# A nanobody against a Clostridiaceae L7Ae-like protein

The target was the ribosome-associated L7Ae-like protein from Clostridiaceae.

Target sequence: MPEGDNQRVVGIKQTLKALKKYECKVVYIAKEADKHLVQPIIDLAESKAIEIVYMDTMKELGEFCRIDVGAAAALELK

Starting nanobody, numbered sequentially rather than by an antibody scheme: QVQLQESGGGLVQPGGSLRLSCAASGTIRSFRYAGWYRQAPGKERELVASIDSVGRTFYAESVEGRFTISRDNVKNTLYLQMNSLKPEDTAMYYCRDYVGDSWGQGTQVTVSS

Structure prediction before any mutation:
Amino acid sequence: MPEGDNQRVVGIKQTLKALKKYECKVVYIAKEADKHLVQPIIDLAESKAIEIVYMDTMKELGEFCRIDVGAAAALELK
Amino acid sequence: QVQLQESGGGLVQPGGSLRLSCAASGTIRSFRYAGWYRQAPGKERELVASIDSVGRTFYAESVEGRFTISRDNVKNTLYLQMNSLKPEDTAMYYCRDYVGDSWGQGTQVTVSS
């Protein structure tokens, strides 16, 4: 379990910033989010061969990531 | 493209047990981020259990302590062990691989007295 508790970044803008600056483990995307807003995250994650995890809703994403709020995108750092 | 196939469903009496399996084919996958969902007639599909890349699990409150999600990376298979089954567990059960957003077609579990 210790290696699974990497720092998390929440939100579209913060996820995109982190993808540009840091080495990232995984990106989470809510399918209900506006595609135009999340597509840059998807594109950059794919170009870096970072796994993308899709959830149906922002609530499900929050629950899966163990954060108290829903989110359109989130990321775990390495 | 990954194809997922569930198996292991069936008819069981209350208090019984079943083990569901989900095999992945096509591109090799290890179910690094995966889950089981269920849908009862007239209800929305709900998350039952999920597992992440390091084996951390989540369970819906209604199944916690009775169901166990696990995986076998060598066989590329996801499992759901269901113990102490109740009529309320009757549903179509679906596996999901969150990477690539793939779903199986489902396997029916029926718990009846």

All structures and binding effects here were computed; none was measured.

## CDR2 and CDR3 around target Phe64

The first design swapped binder Ser50 to Ala, Asp52 to Leu and Arg56 to Ser, which reduced predicted binding. Ser50 and Asp52 had rested against target Phe64, and Arg56 had formed a salt bridge with target Asp5. The variant could not be placed reliably, so the cause was unclear, and the starting nanobody remained the running best.

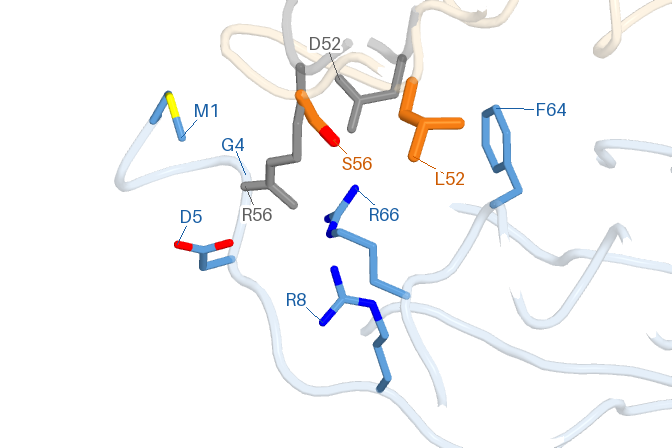
Arg56 to Ser and Asp52 to Leu are laid onto the earlier pose near target Asp5, Phe64 and Arg66, with old side chains gray, new ones orange and target residues blue. In every panel, a dashed line is a polar contact in that particular model; the discussion ignores those that don't recur across predictions.

With Arg29 to Lys, Tyr98 to Phe and Val99 to Ile, the binder's affinity was expected to hold about steady. Phe98 kept the tyrosine's packing against target Val53, Met55 and Phe64 and its backbone hydrogen bond with target Tyr54, suggesting the hydroxyl was dispensable. Ile99 reached target Glu51, while position 29 stayed off the interface. The swaps were not kept.

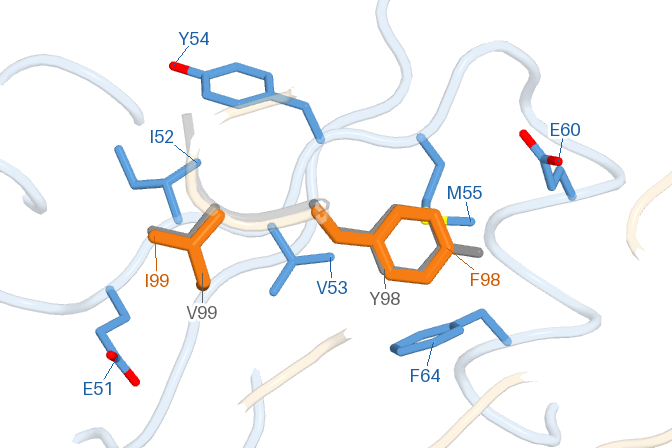
Tyr98 to Phe and Val99 to Ile are shown along target Glu51 through Met55.

The binder was changed by Ser53 to Tyr, Val54 to Tyr, Arg96 to Tyr and Val99 to Asn, and a large predicted impairment followed. Ser53 had hydrogen-bonded to target Lys25, while Arg96 had engaged the target's Tyr54 backbone, Asp56 and Glu60. Tyrosine cannot replace salt bridges to those acids, though without a dependable pose no swap could be singled out.

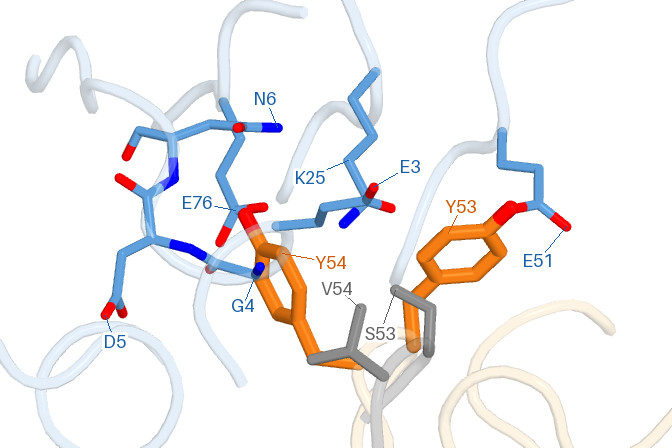
Ser53 to Tyr and Val54 to Tyr are overlaid on the earlier pose near target Gly4 and Lys25.

What Asp52 to Ala did on its own was reduce predicted binding. Its placement was uncertain, but alanine may have been too short to preserve the aspartate's contact with target Phe64.

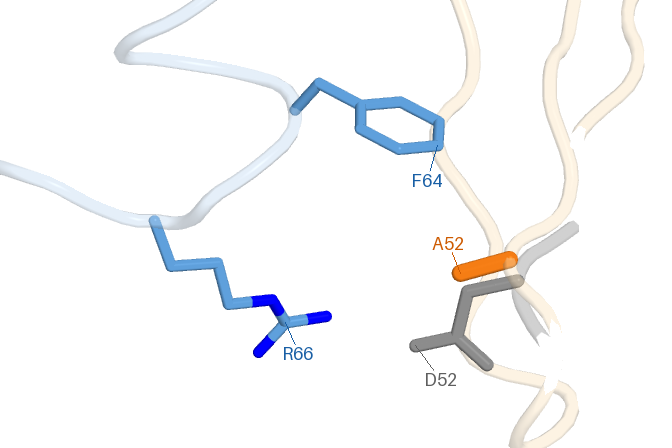
Asp52 to Ala is shown beside target Phe64 and Arg66.

## The CDR2 edge near target Glu63

When the binder carried Phe58 to Arg, its predicted affinity rose sharply. The phenylalanine had made no lasting contact, whereas arginine lay against target Glu63 and formed a salt bridge with it. A long, positive side chain apparently put an idle position to use against this helix. This design became the running best.

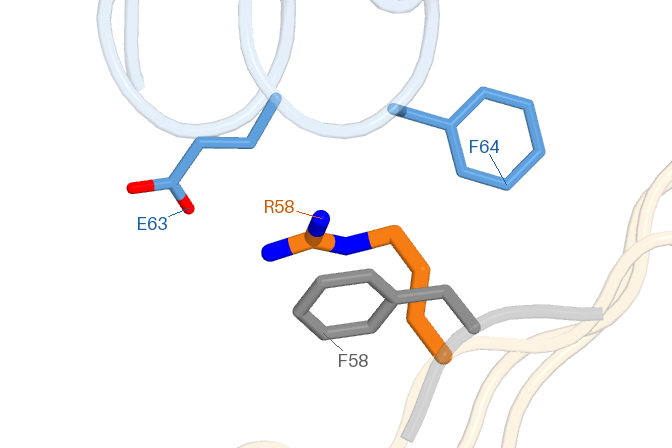
Phe58 to Arg is shown beside target Glu63 and Phe64.

Next came Val54 to Asp, Gly55 to Asp and Arg58 to Tyr, and modelled binding was greatly impaired. Tyr58 still touched target Glu63 but could not pair with its charge. Asp54 gained a salt bridge to target Lys25 while sitting near the like-charged target Glu76, and Ser53 lost its hydrogen bond. Asp55 made no stable contact. The missing bridge at 58 plausibly contributed.

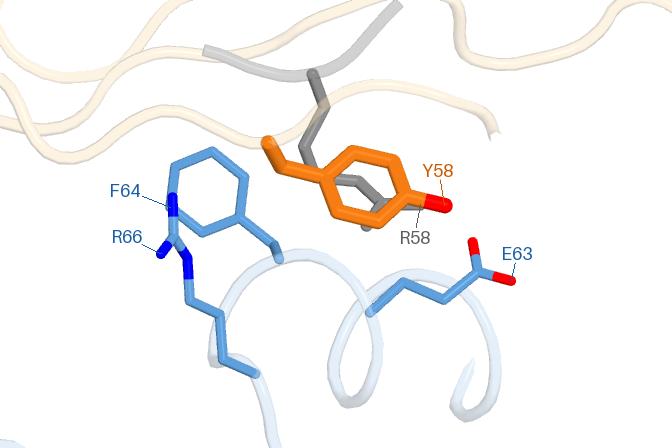
Arg58 to Tyr is shown with target Glu63, Phe64 and Arg66.

The variant with Arg32 to Met, Tyr33 to His and Arg58 to Asp greatly reduced predicted binding. It gave no trustworthy pose. The arginines had paired with target Glu51 and Glu63, and Tyr33 had covered target Val26, Val53 and Phe64, so both charge pairing and hydrophobic packing may have suffered.

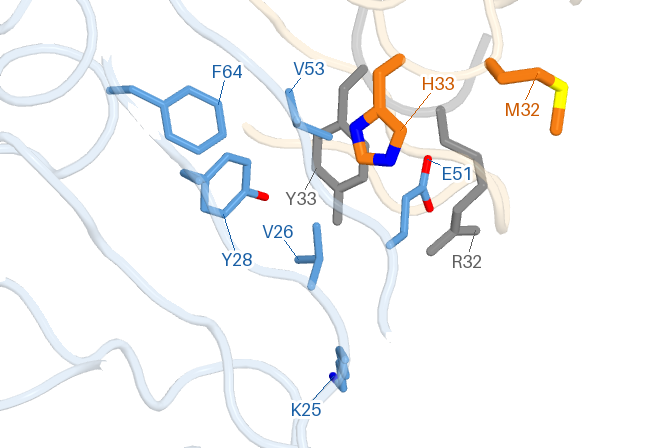
Tyr33 to His and Arg32 to Met are shown near target Val26, Glu51 and Phe64.

With Ile51 to Tyr, Arg58 to Lys, Arg96 to Tyr and Gly100 to Ile, affinity was expected to fall steeply. Lysine preserved the charge at 58, but tyrosine removed the one that had paired with target Asp56. Added bulk at the marginal positions 51 and 100 might also have interfered; the structure was too uncertain to tell.

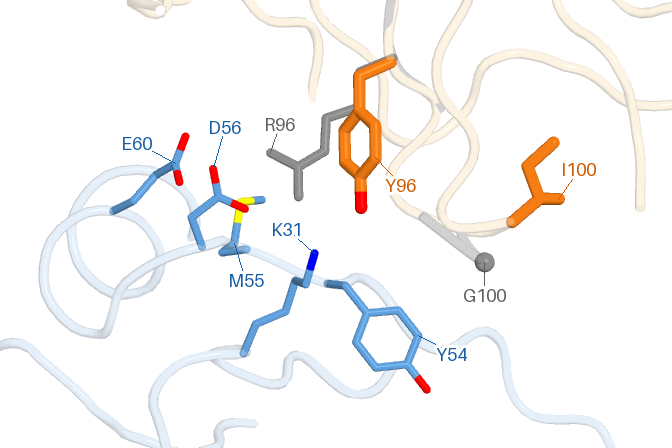
Arg96 to Tyr and Gly100 to Ile are overlaid on the earlier pose near target Tyr54, Asp56 and Glu60.

## The hydrophobic patch and its neighbouring strand

The binder was changed by Ser50 to Glu alone, and severe predicted impairment followed. Serine had fitted against target Phe64. No reliable pose emerged, but a longer, charged side chain probably suited that nonpolar surface poorly.

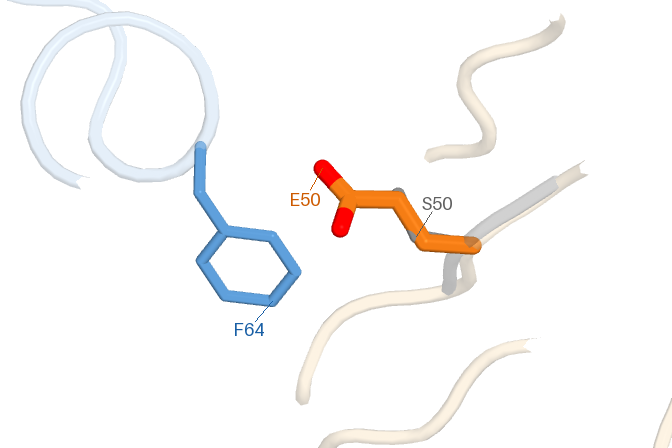
Ser50 to Glu is overlaid on the earlier pose beside target Phe64.

Together, Ser50 to Ala, Val54 to Thr and Tyr98 to Ser strongly reduced computed binding. Val54 had only grazed target Lys25, whereas Tyr98 had spanned target Val53, Met55 and Phe64. Losing that ring was a likely cause, although Ser50 had also touched the patch and the variant's placement was doubtful.

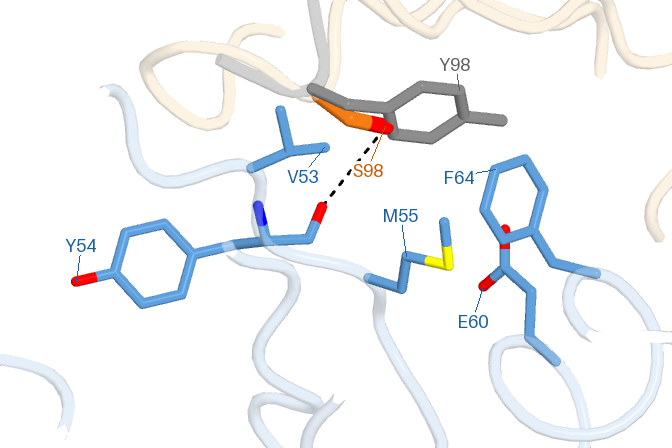
Tyr98 to Ser is shown with target Val53, Met55 and Phe64.

When the binder carried Val54 to Asp, Tyr98 to Phe and Gly100 to Ala, its predicted affinity rose. Asp54 formed a salt bridge with target Lys25 as Ser53 let go of it, Phe98 preserved the ring's contacts, and Ala100 had no lasting partner. Nearby, Arg58 now leaned against target Arg66. The new charge pair may have helped, but no swap was isolated. All three entered the running best.

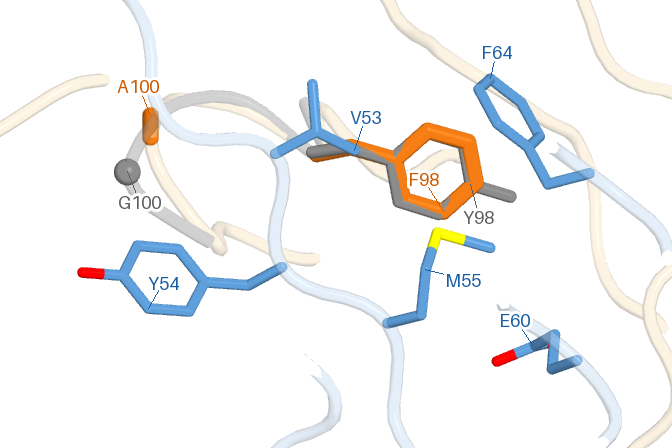
Tyr98 to Phe and Gly100 to Ala are shown near target Val53, Tyr54 and Met55.

The swaps Arg56 to Leu, Arg58 to Tyr, Phe98 to Gly and Val99 to Leu brought a large predicted impairment. Gly98 kept the backbone bond to target Tyr54 but had no side chain to cover the patch, and Tyr33 and Ser50 both lost target Phe64. Leu56 also gave up the bridge to target Asp5. Fresh packing by Tyr58 and Leu99 evidently did not compensate.

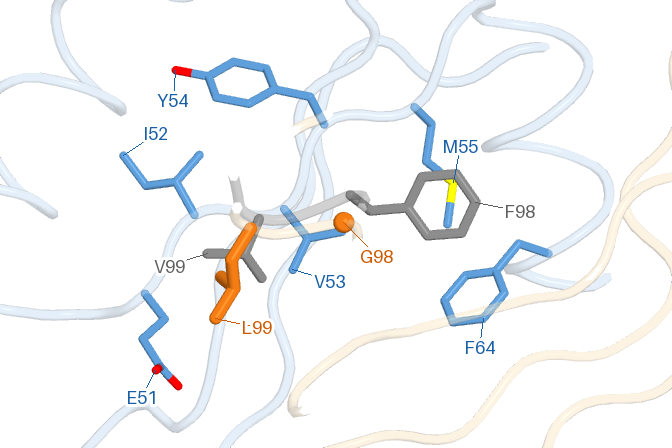
Phe98 to Gly and Val99 to Leu are shown with target Glu51, Tyr54 and Phe64.

## From target Arg66 across to the strand

What Arg56 to Tyr did to predicted binding was essentially nothing. Arginine had engaged target Gly4 and Asp5 while lying near the positive target Lys25 and Arg66; tyrosine simply rested against the latter. Lost attraction may have been balanced by new packing and relief from repulsion. The running best was unchanged.

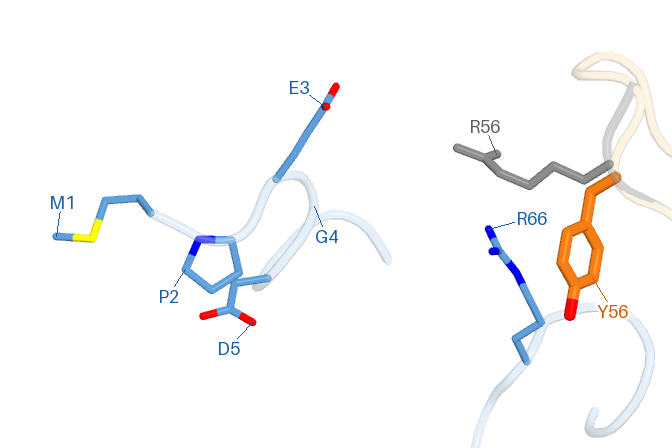
Arg56 to Tyr is shown with target Gly4, Asp5 and Arg66.

With Ile51 to Thr, Phe98 to Tyr and Val99 to Leu, computed affinity fell sharply. Positions 51 and 99 remained marginal and Tyr98 kept its packing, but both it and Arg96 lost their hydrogen bonds to the target Tyr54 backbone. Tyrosine had supported that pairing earlier, so the combination may have disturbed the loop.

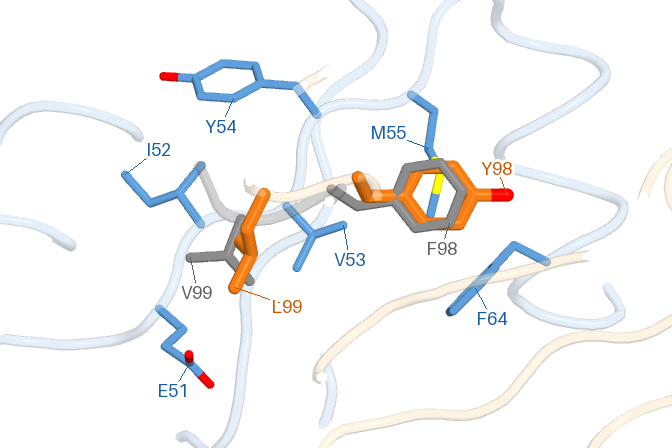
Phe98 to Tyr and Val99 to Leu are shown along target Glu51 through Met55.

The binder was changed by Arg32 to Pro, Tyr33 to Trp, Asp54 to Ser and Phe98 to Tyr, and predicted binding suffered heavily. This removed the charges paired with target Glu51 and Lys25 and enlarged both rings on the hydrophobic patch. With no dependable structure, those effects could not be separated.

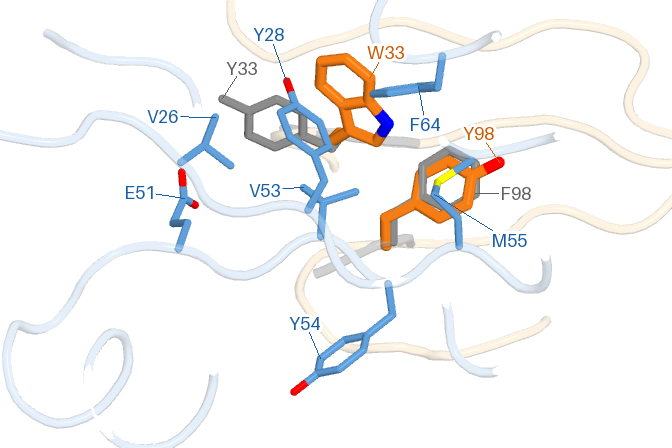
Tyr33 to Trp and Phe98 to Tyr are overlaid on the earlier pose near target Val26, Val53 and Phe64.

The variant with Ile28 to Thr, Gly55 to Asp, Arg56 to Tyr and Arg58 to Asn improved predicted binding. Thr28 and Asp55 made no stable contacts, and Asn58 only brushed the helix, giving up the arginine's hydrogen bond to the target Glu63 backbone. Tyr56 lay against target Arg66, which gained a salt bridge from binder Asp52. A less positive CDR2 may have accommodated that arginine better. This became the running best.

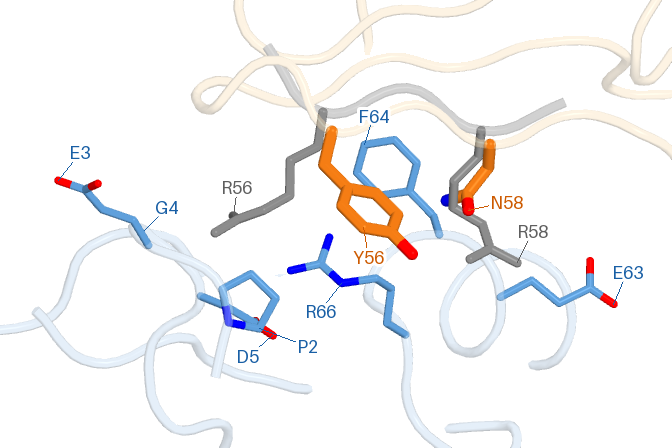
Arg56 to Tyr and Arg58 to Asn are shown near target Glu63, Phe64 and Arg66.

## The aromatic rings over target Val53

When the binder carried Tyr33 to Thr, its expected affinity dropped steeply. The pose was unresolved, but threonine was probably too small to span target Val26, Val53 and Phe64 as the ring had.

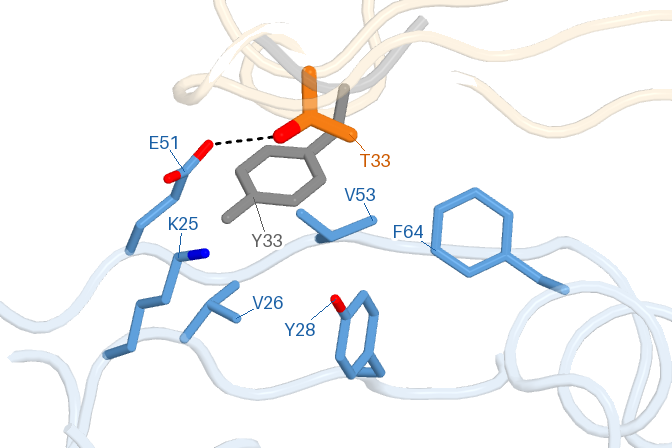
Tyr33 to Thr is shown with target Val26, Val53 and Phe64.

The binder was then changed by Tyr33 to Trp, and a large predicted impairment followed. Tryptophan retained the hydrophobic contacts and reached target Glu51, while Arg32 lost its packing there. The larger ring may have crowded its neighbour, though the contacts hardly explained so large a loss.

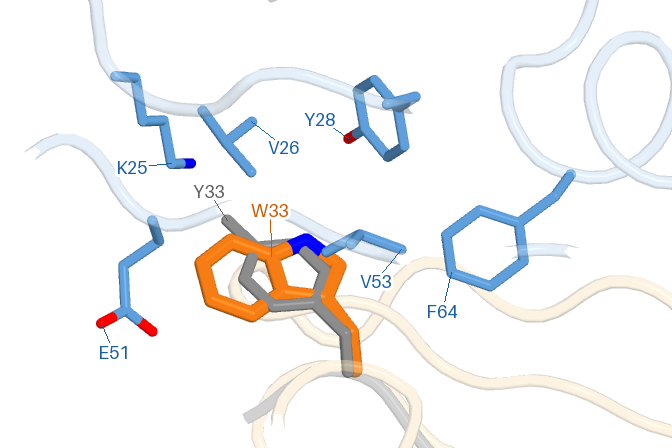
Tyr33 to Trp is shown with target Val26, Glu51, Val53 and Phe64.

Combining Phe31 to Asn, Tyr56 to Arg, Asn58 to Tyr and Phe98 to Tyr greatly reduced predicted binding. Arg56 left target Arg66 and paired with target Glu76, close to the positive target Arg8 and Lys25, while framework Leu47 lost target Glu60. Asn31 stayed off the interface, Tyr58 met target Glu63 and Tyr98 kept its contacts. Repulsion may have contributed, but the cause remained unclear.

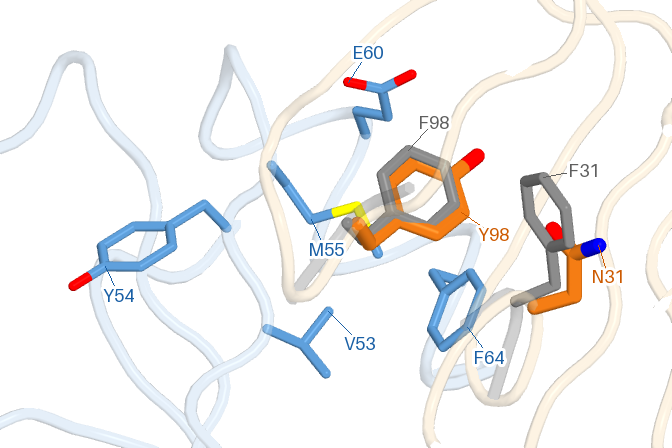
Phe98 to Tyr and Phe31 to Asn are shown with target Val53, Met55 and Phe64.

## The whole interface

The best design overall carried Ile28 to Thr, Val54 to Asp, Gly55 to Asp, Arg56 to Tyr, Phe58 to Asn, Tyr98 to Phe and Gly100 to Ala. Its interface was confidently modelled, and its predicted binding was far better than the starting nanobody's.

Final sequence: QVQLQESGGGLVQPGGSLRLSCAASGTTRSFRYAGWYRQAPGKERELVASIDSDDYTNYAESVEGRFTISRDNVKNTLYLQMNSLKPEDTAMYYCRDFVADSWGQGTQVTVSS

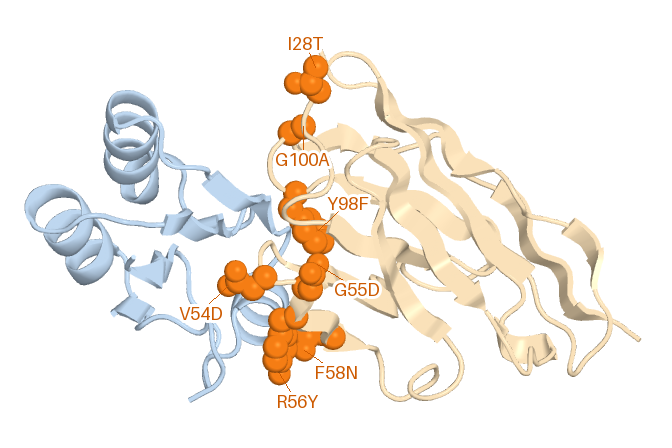
The final complex is shown with the target pale blue, the binder pale orange and side chains that differ from the start as orange spheres.

The predictions favored a binder that covered target Val26, Val53, Met55 and Phe64 with two aromatic rings: tyrosine at 33, and phenylalanine or, in some contexts, tyrosine at 98. Compact Ser50 and Asp52 flanked them, and residues 96 and 98 hydrogen-bonded to the target Tyr54 backbone. Around this core, the favored design paired binder Arg32, Asp52, Asp54, Arg96 and Asp101 with target Glu51, Arg66, Lys25, Asp56 and Lys31, respectively. In CDR2, the predictions favored either Arg58 reaching target Glu63 or a more acidic loop with Tyr56 and Asn58. They argued against threonine or tryptophan at 33, glutamate at 50 and alanine at 52 and, from combined swaps only, against removing the ring at 98 or the arginines at 32 and 96.